# An antibody Fv against a LysM domain-containing protein

The target was a LysM domain-containing protein, and the sequence used may represent just one of its domains.

Target sequence: MAKYSNTSPYFNTSENNISLDFLVPRTITAEPDDVTYTITRTYAYRPDLLAFDLYGTPRLWWVFAQRNPDVIEDPIYDFAPGRTIQLPKLSNLKNDLGI

Its site combined a surface of beta strands with neighbouring helices and loops, and the binder was an antibody Fv.

Starting design: VH: QVQLVQSGAEVKKPGASVKVSCKGSGYTFTKYNMHWVRQAPGQRLEWIGEIIPNFDFPKYNQKFKGRVTLTVDISASTAYMELSSLRSEDTAVYYCARVLDEYNSFIWGQGTLVTVSS VL: DVVMTQSPLSLPVTPGEPASISCRSSQSLVAKDGKNFLNWYLQKPGQSPQLLIYGASNRASGVPDRFSGSGSGTDFTLKISRVEAEDVGVYYCMQGWDEPLTFGQGTKVEIK

Numbering runs sequentially along each chain shown and follows no antibody scheme. All structures and outcomes came from computational prediction, and none was confirmed by experiment.

At the start, heavy K31 and Y32 in CDR-H1 lay along the target strand around T36. In CDR-H2, heavy F55 sat among target V35, L54, Y55 and L87. Light F37 in CDR-L1 rested on target G82, while light W97 and D98 in CDR-L3 met target R41. Each trial applied one or more swaps to the best design so far, called the baseline.

## The heavy loops near target D33 and T36

Trial 1 combined heavy Y32S/N54Y with light E99Q, and predicted binding was reduced. Heavy Y32 had leaned on target T36, while heavy N54 had hydrogen-bonded to the backbone of target D33 and touched target K89. Light E99 had only grazed target T40 and T42. The variant could not be placed reliably, so its contacts were unknown. Removing one ring or crowding in another may have hurt, but neither was tested alone.

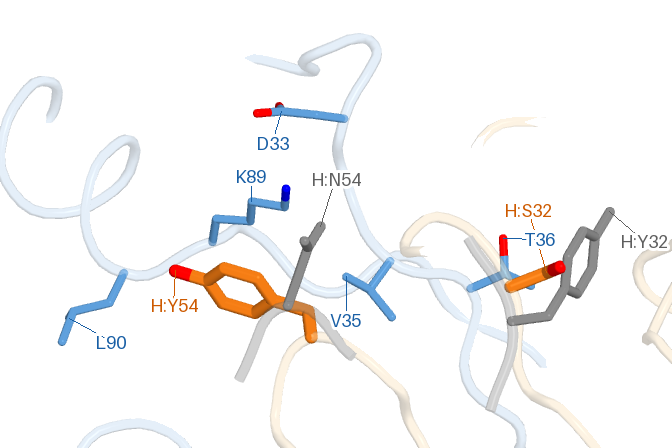
Heavy N54Y and Y32S are shown near target D33, T36 and K89, with old side chains gray, new ones orange and target residues blue. The close-ups each come from a single predicted structure, whose polar contacts are dashed; the text follows the consensus of the predictions, so the two can differ.

## CDR-L1 and target Y45, Y77 and D78

With heavy D101N and light K32R/L101Y in trial 2, the modelled interaction got much stronger. Light K32 had only brushed target Y45. The arginine hydrogen-bonded to that tyrosine and to the backbone of target Y77, lay against Y77, and formed a salt bridge with target D78, despite the nearby positive charge of target R83.

Arginine's flat guanidinium group can donate hydrogen bonds in several directions, which plausibly suited this aromatic and acidic patch. Light Y101 gained a faint contact with target T40, and heavy position 101 had no stable contact before or after. The gain could not be assigned to one swap, and all three entered the baseline.

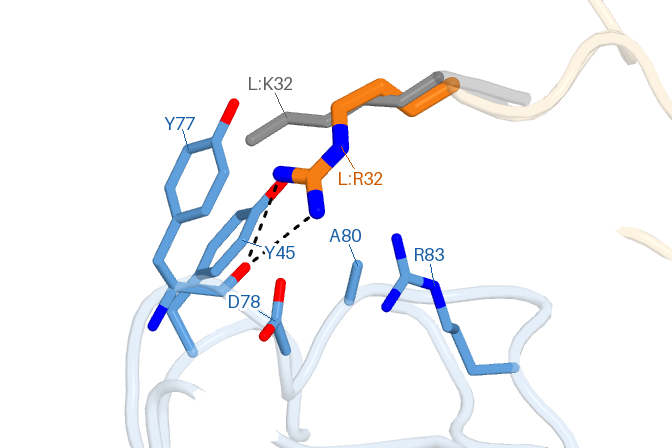
Light K32R is shown with target Y45, Y77, D78 and R83.

## The nonpolar surfaces around target L54 and P81

Trial 3, heavy F55Y, was predicted to impair binding severely. The phenylalanine had nestled against target V35, L54, Y55, L87 and K89. Tyrosine kept the first three contacts and hydrogen-bonded to the backbone of target P88, but lost L87 and K89. The salt bridge from light R32 to target D78 also disappeared. Accommodating a hydroxyl in this largely hydrophobic pocket probably shifted the binder, at a cost the new hydrogen bond did not repay.

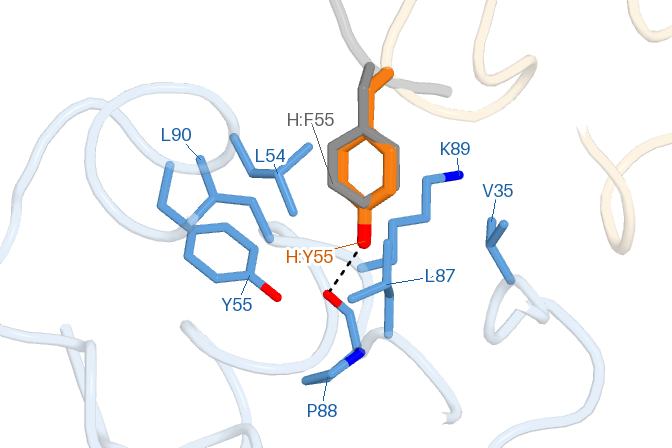
Heavy F55Y is shown among target V35, L54, Y55, L87 and P88.

Light F37Q in trial 4 made the design far less likely to bind, by the model. The ring had covered target G82, whereas glutamine found no lasting partner. Glycine leaves the backbone exposed as a surface for a ring to lie on, and a flexible, polar amide was probably a poor substitute.

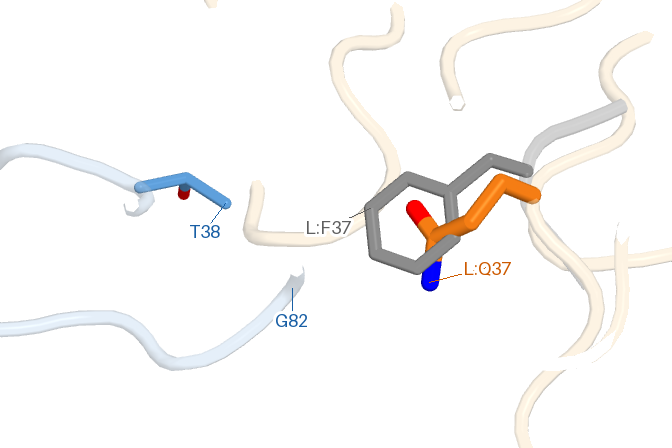
Light F37Q is shown with target T38 and G82.

Trial 5 joined heavy N104D to light A31F/Y101F, and predicted binding fell sharply. The old contacts had all been marginal: heavy N104 with target T38, light A31 with target P81, and light Y101 with target T40. No dependable complex emerged. A bulky ring beside target P81 or a new charge beside target T38 might have interfered, but the contacts did not settle the cause.

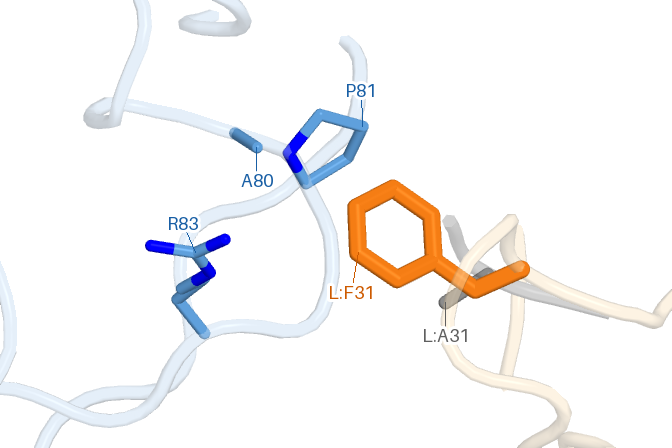
Light A31F, with the variant laid onto the earlier design's pose, is shown near target A80, P81 and R83.

## CDR-H3, CDR-L1 and the target strands

In trial 6, heavy L100D improved predicted binding. Neither leucine nor aspartate held a contact with the target, but the neighbouring heavy N101 now settled against target T36 and T84 and hydrogen-bonded to target T38. Meanwhile, heavy K31 stopped resting against target D34, and light R32 lost its contacts with target Y77. The effect was probably indirect, with aspartate favouring a CDR-H3 shape that presented the asparagine to the threonines. The swap joined the baseline.

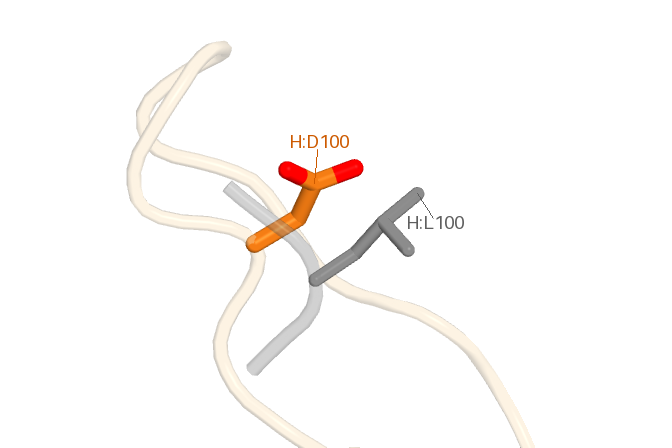
Heavy L100D is shown with no target residue close enough to be drawn.

Trial 7 restored lysine through light R32K, and the modelled interaction got much weaker. In this baseline the arginine had lain against target Y45. Lysine instead touched target Y77, close to the like charge of target R83. Heavy E102 gained a backbone hydrogen bond to target T38, but heavy N101 lost its hold on target T36, T38 and T84. This single swap showed that arginine mattered here, perhaps by helping to orient the whole Fv.

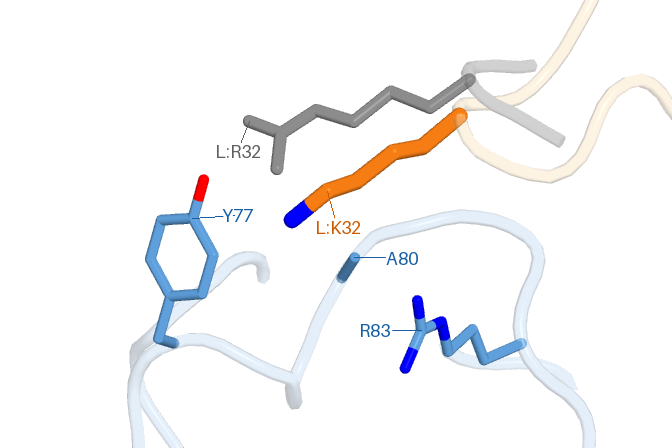
Light R32K, with the old binder laid onto the new pose, is shown near target Y77, A80 and R83.

Heavy K31Y and light R32L/D98Y, in trial 8, greatly reduced predicted binding. Heavy K31 had hydrogen-bonded to target Q86 and to the backbones of target D34 and T36. Light R32 had contacted target Y45, and light D98 had formed a salt bridge with target R41. The variant's position was too uncertain to read. Exchanging three charged side chains for neutral ones probably removed useful polar pairings, though their shares could not be separated.

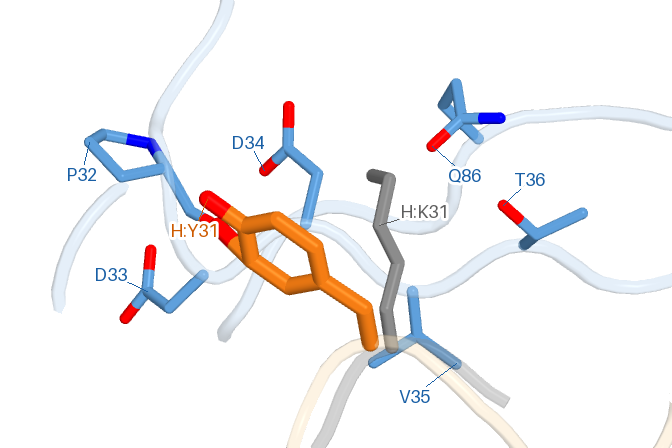
Heavy K31Y is shown with target D34, T36 and Q86.

Trial 9 paired heavy D56G/N104I with light R32K and was predicted to impair binding greatly. Heavy position 56 had no stable contact in either form. Heavy I104 made fuller contact with target T38 than asparagine had, and light K32 traded target Y45 for a hydrogen bond to the backbone of target Y77. Heavy N54 lost target K89, and heavy N101 lost target T36 and T38. The resemblance to trial 7 suggested that lysine contributed, leaving the effects of the heavy swaps unresolved.

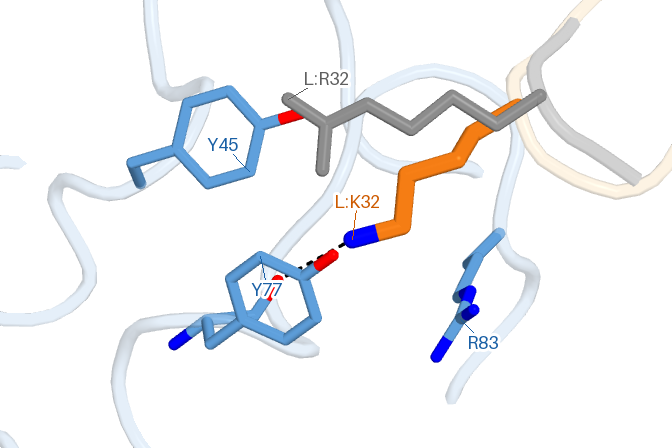
Light R32K is shown near target Y45, Y77 and R83, with the old binder laid onto the new pose.

## Around target T36 and G82

After heavy Y32H and light F37L/Y101S in trial 10, the modelled interaction was far weaker. Heavy H32 still met target T36, and light L37 still covered target P81 and G82. Light S101 lost a glancing contact with target T40, and heavy K31 lost its hydrogen bond to target Q86. Conversely, light R32 regained target Y77, and light W97 added a backbone hydrogen bond with target R41. These contacts did not explain so large a drop, although smaller side chains may have filled the interface less well.

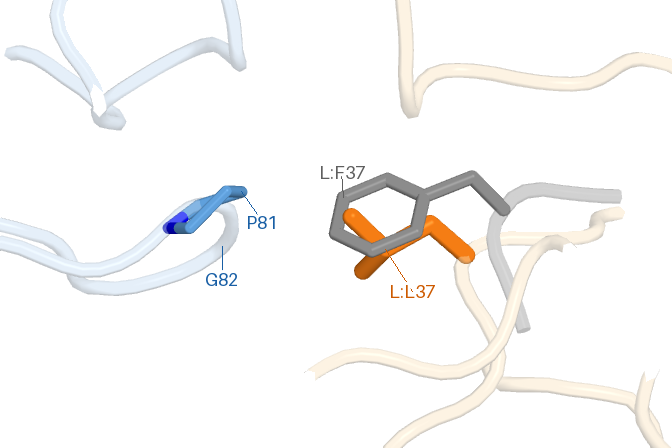
Light F37L is shown beside target P81 and G82.

Trial 11, heavy Y32R/N101S with light K35T, left the design much less likely to bind, by the model. Both heavy residues had met target T36, heavy N101 had also engaged target T38 and T84, and light K35 had skimmed target G82. No trustworthy arrangement was found for the variant. Serine may have been too short to span the threonines, and arginine may have replaced the ring poorly.

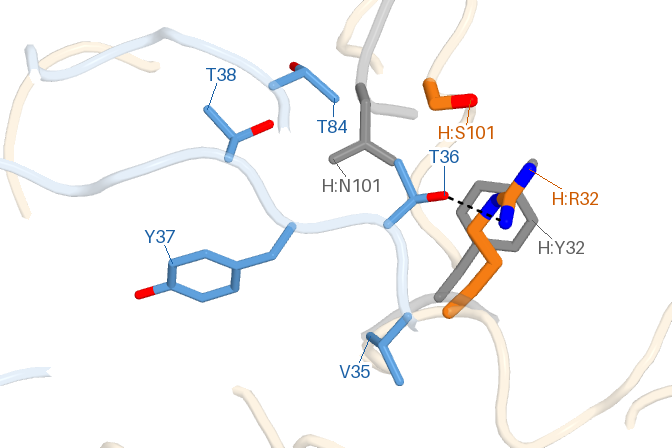
Heavy N101S and Y32R are shown with target T36, T38 and T84.

Predicted binding was also strongly reduced by heavy Y32V/N33P/N101L in trial 12. Heavy V32 only grazed target V35 and T36, and heavy P33 remained as marginal as the asparagine before it. Heavy L101 kept target T36 but lost target T84 and the hydrogen bond to target T38, which a leucine side chain cannot make. That loss, the missing ring or proline's constraint on the loop could each have contributed.

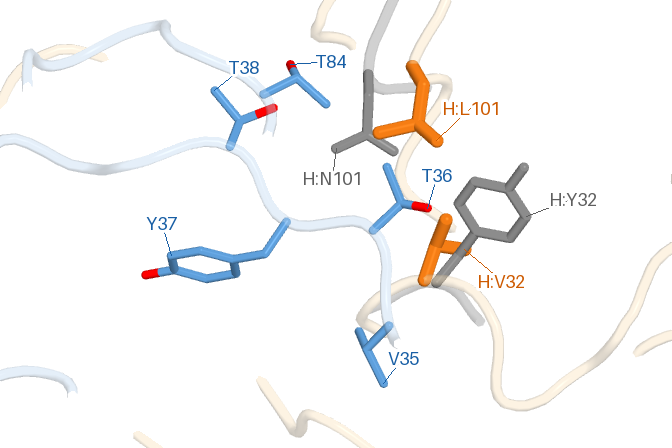
Heavy N101L and Y32V are shown with target V35, T36, T38 and T84.

## CDR-H1 and CDR-H2 around target V35

Trial 13, heavy N54A, was predicted to improve binding. Asparagine had hydrogen-bonded to the backbone of target D33 and pressed against target V35 and K89. Alanine scarcely reached the latter two, and heavy I52 also lost target V35. The contacts therefore did not explain the gain. Possibly the smaller residue eased crowding or avoided the cost of partly burying an amide. The swap was carried into the baseline.

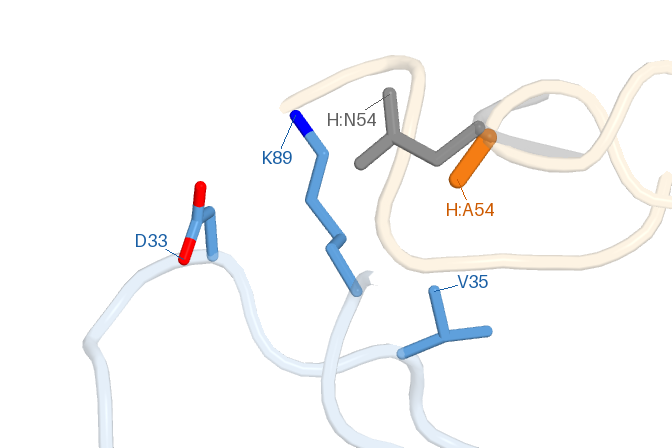
Heavy N54A is shown with target D33, V35 and K89.

With heavy K31D in trial 14, the modelled interaction weakened greatly. Lysine had hydrogen-bonded to the backbone of target D34 and paired its own backbone with that of target T36. The variant had no reliable placement. A short, negative side chain was plausibly repelled by target D33 and D34, and it could not donate a hydrogen bond as lysine can.

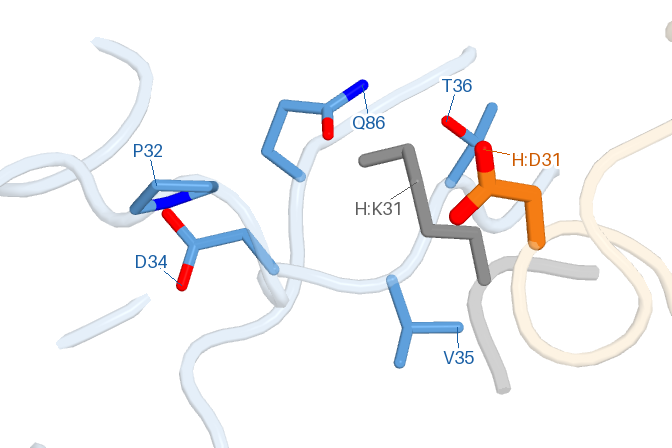
Heavy K31D is shown with target D34, T36 and Q86.

Trial 15 introduced heavy F55I, and predicted binding was much reduced. The ring had contacted target V35, L54, Y55, L87 and K89, while the isoleucine variant yielded no convincing complex. Isoleucine is hydrophobic but shorter and branched near the backbone. Together with the tyrosine result, this suggested that the pocket favoured a flat ring with a nonpolar tip.

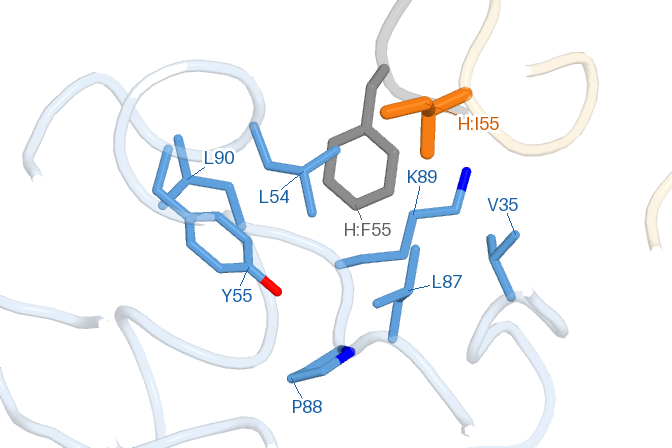
Heavy F55I is shown among target V35, L54, Y55, L87 and K89.

## The interface as a whole

The best design came from trial 13 and carried heavy N54A/L100D/D101N and light K32R/L101Y. Its predicted binding was greatly improved over the start, and its interface was modelled with confidence.

Final design: VH: QVQLVQSGAEVKKPGASVKVSCKGSGYTFTKYNMHWVRQAPGQRLEWIGEIIPAFDFPKYNQKFKGRVTLTVDISASTAYMELSSLRSEDTAVYYCARVDNEYNSFIWGQGTLVTVSS VL: DVVMTQSPLSLPVTPGEPASISCRSSQSLVARDGKNFLNWYLQKPGQSPQLLIYGASNRASGVPDRFSGSGSGTDFTLKISRVEAEDVGVYYCMQGWDEPYTFGQGTKVEIK

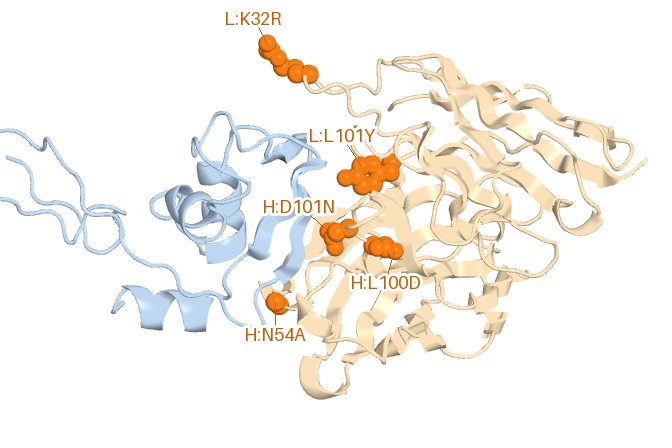
The whole final complex is shown with the target pale blue, the binder pale orange and the side chains that differ from the start as orange spheres.

The predictions favoured phenylalanine at heavy 55 in the target's hydrophobic pocket, flanked by heavy I52 and F57 and a small alanine at heavy 54. Along the target strand, they favoured lysine at heavy 31 and, on the evidence of combined swaps, tyrosine at heavy 32 and a hydrogen-bonding asparagine at heavy 101. Light F37 supplied a ring over target P81 and G82, while light W97 and D98 met target R41 with an aromatic face and a negative charge, though neither of these two was tested alone. Heavy D100 and light R32 were also preferred, even though neither was among the final design's firm contacts.

The clearest changes to avoid were tyrosine or isoleucine at heavy 55, aspartate at heavy 31, glutamine at light 37 and lysine at light 32. Overall, the predictions favoured rings on this target's nonpolar patches, hydrogen-bonding partners along its strand, and neighbouring residues that appeared to help position both.